Single-residue swaps in a minibinder against a histidine kinase

The starting design was a helical minibinder of 88 residues, with helices 1, 3 and 4 resting against a largely helical surface of its target, a histidine kinase (possibly a single domain of it). All structures and binding effects described here were predicted by computation, and none was measured in a laboratory.

Target sequence: MPQHDATMAFSRPGGEASGRSRSRSRLLDLEHLSRQTMGDRALEQEVLAMFSHHIGAIRDGIAGADEAERRRLAHTLKGSARSVGAFALADCAQRIEVDPFDRASLSRLAALIGEVRDFIAAISR

Starting binder: MSESEADKKYKKIDLENFKKFVEKNKDDPELREIYKIKKPKEQFRMMIKFVRKLYAESEDKETQDAKFALLNMTYSEMKKVLDEVLGQ

Folding the sequences together gives this model.
């Protein structure tokens, strides 16, 4: 069985009652990303930079791609988005994998990619 | 196609794309040094940095495909490819 240090670090912190970060966590779950990278901040930065470039390239190329390539790009995006914690983006990618010519899903994908890239840029400054 | 079958199909494509990338760069001294790293977490981190550095210097499709593949790979999958190409 794997064992984890039983430290007070996961004890409930006192009194954080702010709700203002919830819409940004919907774009990218940083707690999930931290677990995937085992808290390595340098690795998180590298992964986010690579992901930001990746989703930009998909936004720019997916509308010009044929059906098979759209399904491949959507599947790959779904996987990488889930890996970094961009779950809304992964859900949108899933819809495109199912129906690659759904214009509403493609439009929403472009918008979500823009929002996620902007969020990554903001937290990377 | 079922989700499991799609996952297998695209995993195979990702592994082949990453293998092609490693083969293209097998003589790069930095890649060879990364291969010598013994700690799995550090080896994986340095591999991500290496791939990211190379895409900043090149826009070719193979490098882009390898970046996408690496985001979807486990350490064990990456290591298997590295052993296959660099382990001789």

On binder helix 1, E3 formed salt bridges with target K78 and R82, D7 hydrogen-bonded to target H75, and Y10 lay against target R72 and H75. On helix 3, K41 met target M38 and D40, while R45, I48, K49 and R52 covered target L43, E46, A49 and M50. Helix 4 set K67, F68, L71 and N72 against target M50, F51, H54, G79 and S80. Each round made one swap in the best binder so far, called the parent.

Round 1. A6L left predicted affinity about where it was. Alanine at this helix 1 position only grazed target H75 and E97, and the larger leucine did no more. The parent was kept.

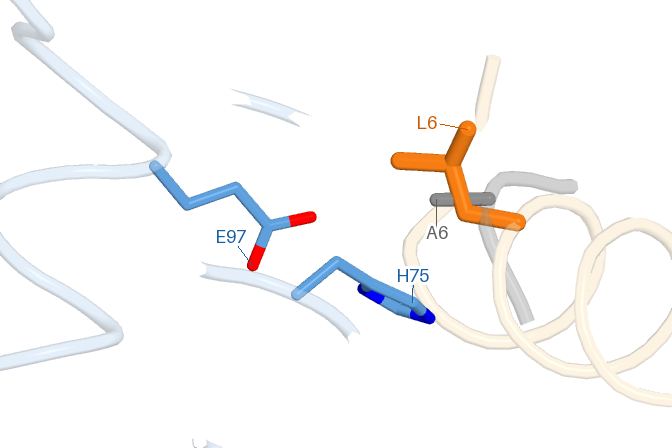
A6L beside target H75 and E97, with the old side chain in gray, the new one in orange and target residues in blue. Only one of the repeated predictions is pictured each time, with dashes for its possible hydrogen bonds; only those that persist from model to model count as bonds in the text.

Round 2. Y10L was predicted to bind more weakly and was dropped. The helix 1 tyrosine had rested on target R72 and H75, whereas the leucine variant could not be placed reliably. A flat aromatic ring probably suits the planar groups of arginine and histidine better than a branched aliphatic chain does.

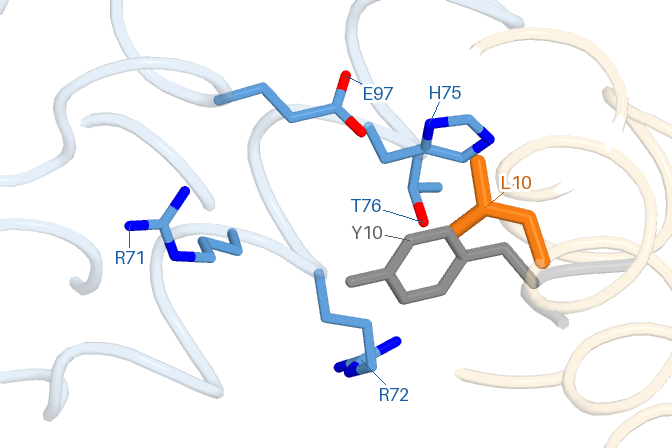
Y10L, overlaid on the parent's pose, with target R71, R72, H75, T76 and E97.

Round 3. K41N ranked higher and became the parent. On helix 3, lysine had lain against target M38 and D40, and asparagine met target L43 instead. The binder shifted, losing the salt bridge from its E3 to target R82 and the contact of its L71 with target S80. A short, neutral side chain may fit this spot well enough to offset those losses.

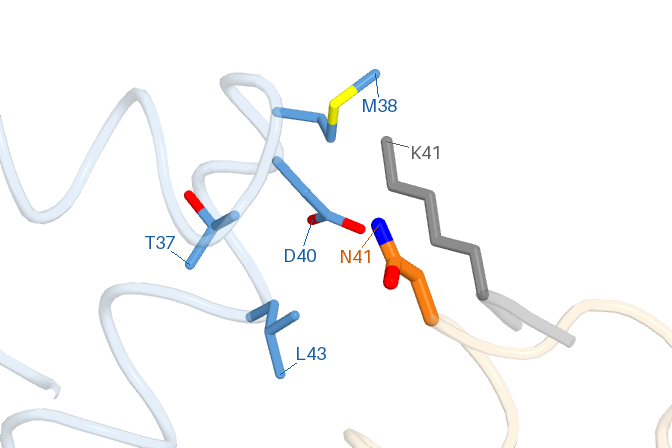
K41N with target T37, M38, D40 and L43.

Round 4. With K49R, the ranking was essentially unchanged. Arginine kept the lysine's contact from helix 3 to target E46 and added a salt bridge to it. Binder R52 already paired with that glutamate, which may explain why another ion pair brought little. K49 stayed.

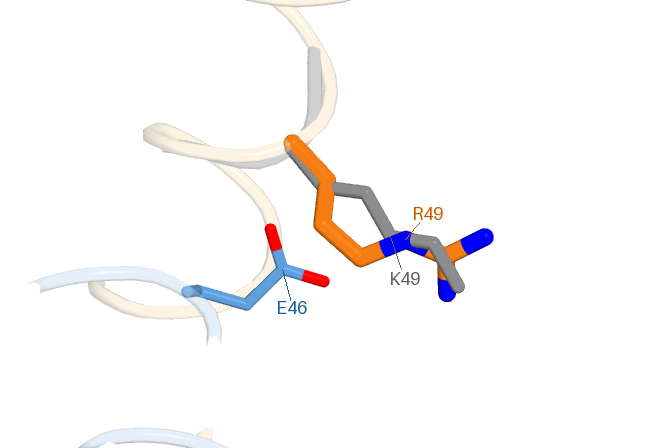
K49R and target E46, with the parent overlaid on the variant's pose.

Round 5. Y55F was predicted to bind about as tightly as the parent and was not adopted. Either ring on helix 3 leaned on target H53, although the pose moved. The tyrosine hydroxyl therefore seemed to contribute little.

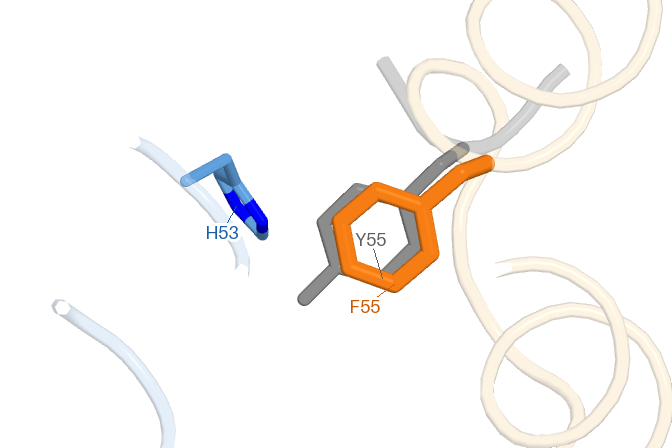
Y55F next to target H53.

Round 6. Predicted affinity held steady with D7E. The helix 1 aspartate had hydrogen-bonded to target H75; glutamate, one methylene longer, simply lay against it in a shifted pose. That hydrogen bond appeared to be replaceable, and the parent stood.

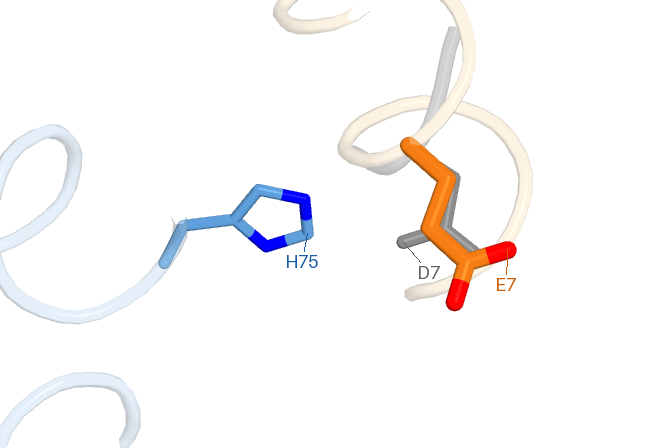
D7E next to target H75.

Round 7. R52Y ranked lower and was set aside. From helix 3, arginine had formed a salt bridge with target E46 and stretched across target A49 and M50. The tyrosine variant had no dependable pose, so its contacts were unknown, but loss of the charge pair is a plausible cause.

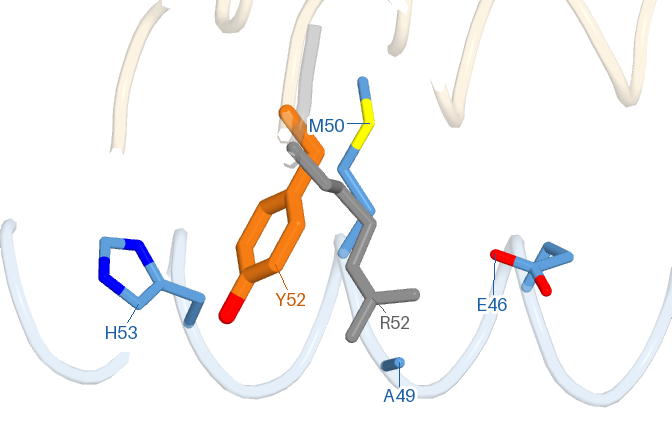
R52Y with target E46, A49, M50 and H53.

Round 8. R45W made predicted affinity fall sharply. The helix 3 arginine had run along target A42, L43 and E46, and with tryptophan the model could not settle on a placement. A rigid, neutral ring may be a poor substitute for a flexible, positive chain beside a glutamate. R45 was retained.

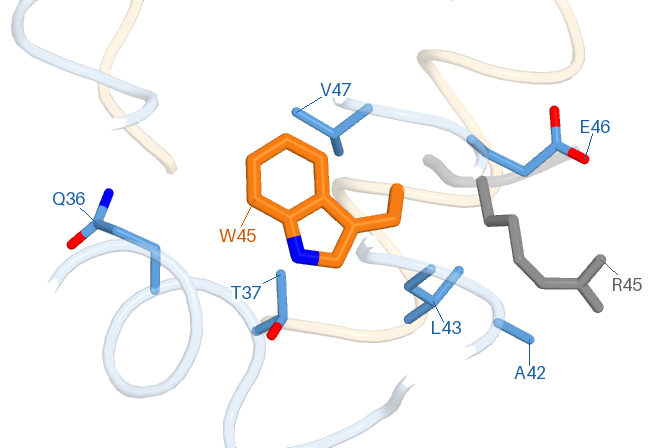
R45W among target residues including A42, L43, E46 and V47.

Round 9. E3L ranked level with the parent, which was kept. In this parent the helix 1 glutamate only brushed target K78, and leucine made similarly faint contact with target K78, Q94 and E97. The position seemed too peripheral for a hydrophobic side chain to help.

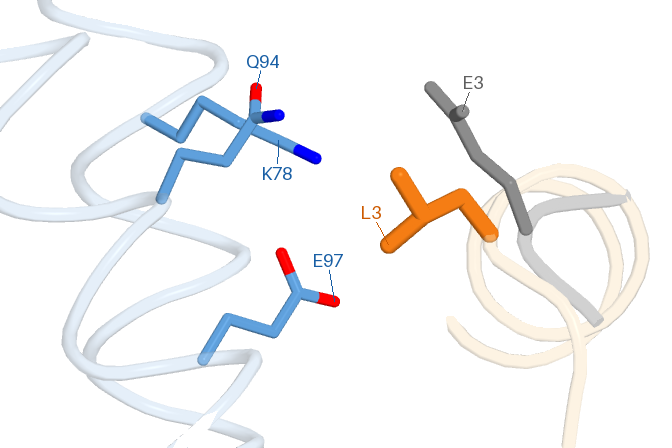
E3L with target K78, Q94 and E97.

Round 10. I48M made no appreciable difference to predicted binding. Isoleucine on helix 3 sat against target E46 and M50; methionine kept those contacts and reached target V47 as the pose shifted. The site apparently accepted either medium-sized hydrophobic residue, and I48 remained.

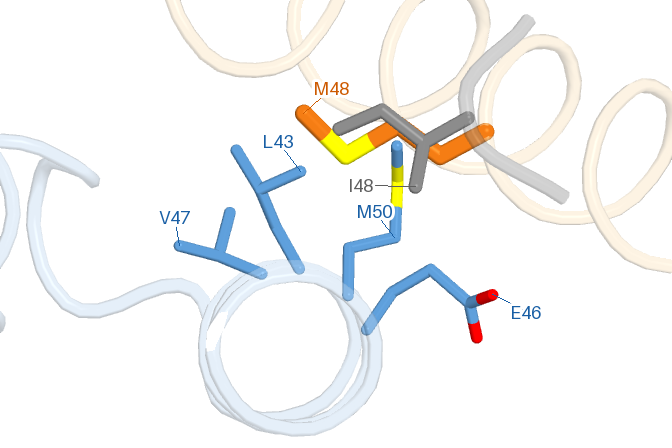
I48M with target L43, E46, V47 and M50.

Round 11. D14Y was predicted to bind much more tightly and was carried forward with K41N. The helix 1 aspartate had made no lasting contact with the target, whereas tyrosine hydrogen-bonded to target T76. The binder shifted, bringing its F68, L71 and N72 against target T76, S80 and G79, respectively, while its D7 lost the hydrogen bond to target H75. The longer side chain probably helped both by spanning the gap and by favoring a pose that seated helix 4 better.

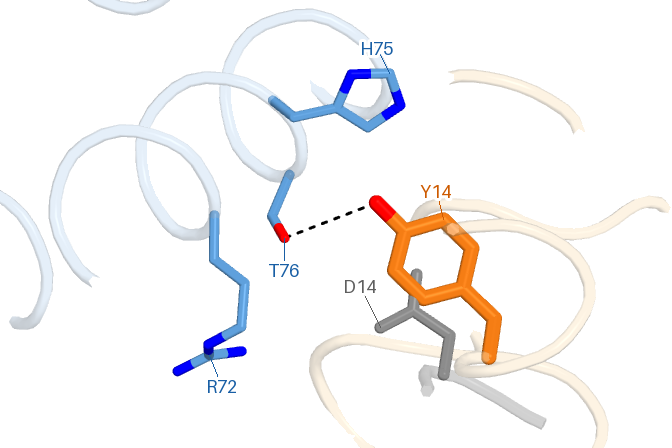
D14Y with target R72, H75 and T76.

Round 12. I48W ranked far lower and was discarded. Tryptophan added target L43 and V47 to the isoleucine's contacts, and binder F44 gained target M38. However, binder N41 lost both its hydrogen bond to the backbone of target T37 and its contact with target L43, and binder E3 lost a salt bridge to target K78. The bulky ring seems to have made its contacts at the expense of others.

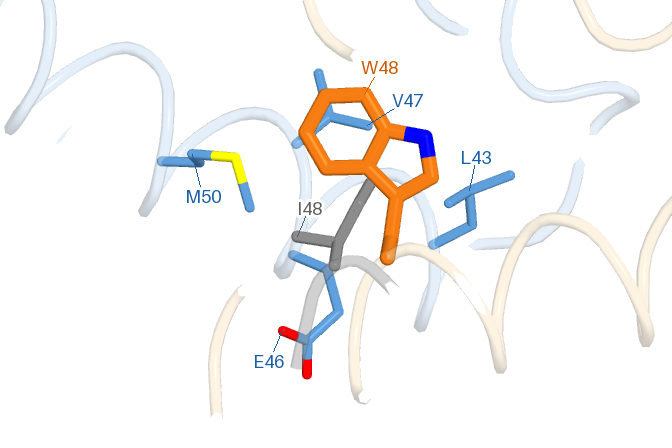
I48W with target L43, E46, V47 and M50.

Round 13. R52A left the design less likely to bind, by the model. Alanine gave up the salt bridge to target E46 and the contact with target A49, and scarcely reached target M50, although binder V51 now met that methionine. Together with R52Y, this suggested a need for arginine's combination of reach and charge. The parent was unchanged.

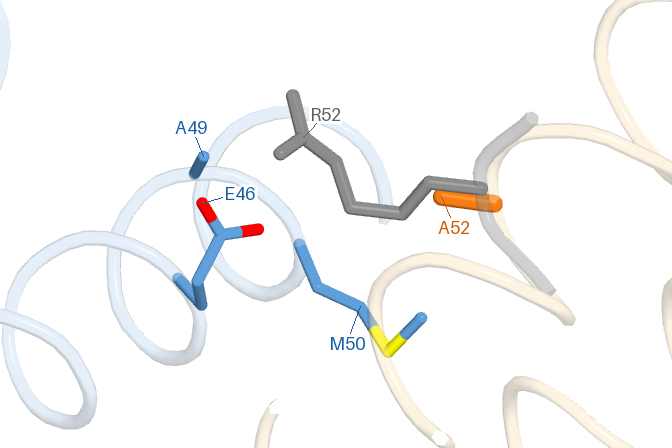
R52A with target E46, A49 and M50.

Round 14. R45H was predicted to bind far more weakly and was not kept. Histidine still touched target A42, L43 and E46, but binder N41 lost its hold on target T37 and L43, and binder R52 left target A49. As with tryptophan, a largely uncharged ring appeared unable to replace arginine, which may also help keep its neighbors in position.

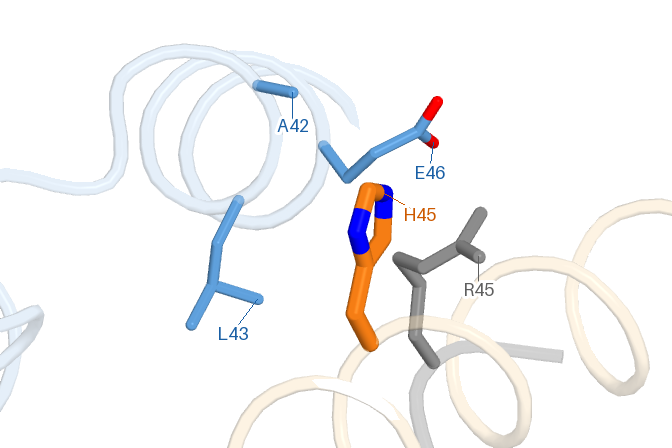
R45H with target A42, L43 and E46.

Round 15. Predicted affinity fell with I48T, so isoleucine stayed. Threonine met the same target residues, E46 and M50, and the contacts alone did not explain the result. A smaller, polar side chain may cover the methionine less favorably than a medium-sized hydrophobic one.

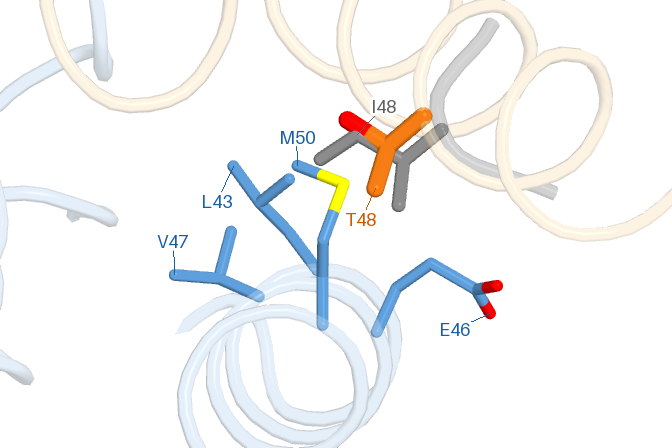
I48T with target L43, E46, V47 and M50.

Round 16. K67E raised predicted affinity and joined the parent. On helix 4, lysine had touched target M50 and hydrogen-bonded to target H53. Glutamate preserved both interactions and also lay against that histidine. A carboxylate may suit the neighborhood of target H53 and H54 better than a positive charge, since histidines can donate hydrogen bonds and be partly protonated.

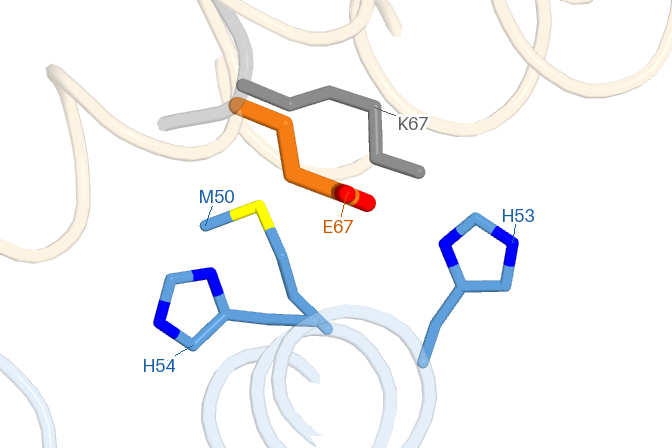
K67E with target M50, H53 and H54.

Round 17. By the model, F68E made the design more likely to bind, and it was carried forward. Glutamate on helix 4 maintained the phenylalanine's contacts with target H54 and T76 and formed a salt bridge with target R72. Binder E67 also came to rest on target H54. The new charge pair probably outweighed the loss of aromatic surface in these polar surroundings.

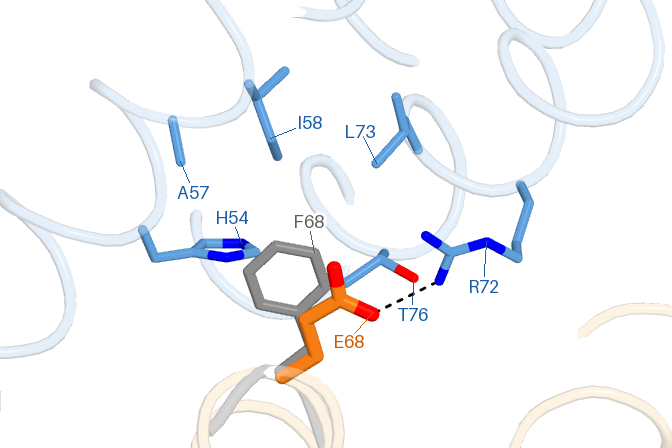
F68E among target residues including H54, R72, L73 and T76.

Round 18. I48M, repeated in the newer parent, again ranked about the same. Isoleucine by now touched target E46, V47 and M50, and methionine matched it. An added contact between binder V51 and target M50 brought no evident benefit, and the swap was not adopted.

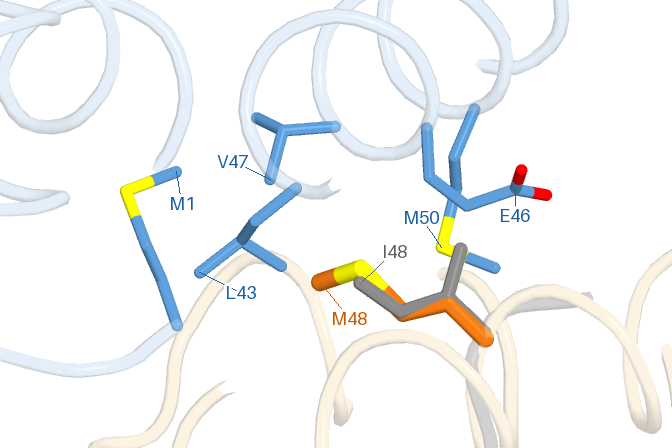
I48M with target M1, L43, E46, V47 and M50.

The best design was that of round 17, D14Y/K41N/K67E/F68E. It ranked far higher than the starting design, and its interface was predicted with confidence.

Final binder: MSESEADKKYKKIYLENFKKFVEKNKDDPELREIYKIKKPNEQFRMMIKFVRKLYAESEDKETQDAEEALLNMTYSEMKKVLDEVLGQ

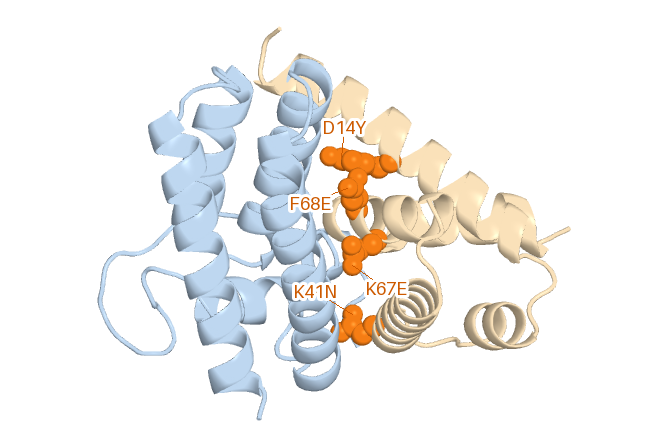
The final complex, with the target in pale blue, the binder in pale orange and side chains that differ from the start as orange spheres.

Overall, the predictions favored a binder that covered the hydrophobic strip of target L43, V47, M50 and F51 and supplied polar partners around it. On binder helix 3, this meant asparagine at 41, hydrogen-bonded to target D40 and the T37 backbone; arginine at 45, lying along target A42, L43 and E46; isoleucine or methionine at 48; and arginine at 52, paired with target E46. On helix 1, tyrosine was preferred at 10, against target R72 and H75, and at 14, within reach of target T76. On helix 4, glutamates were favored at 67 and 68, facing target H53, H54 and R72. Binder F44, L70 and L71 added hydrophobic cover, and binder N72 hydrogen-bonded to the target backbone, but none of these was varied.

The predictions weighed most heavily against tryptophan or histidine at binder position 45 and tryptophan at 48. They also disfavored threonine at 48, leucine at 10, and tyrosine or alanine at 52. The swaps tried at 3, 6, 7, 49 and 55 made little difference. Extra contacts alone did not ensure tighter predicted binding, particularly when established ones nearby were lost.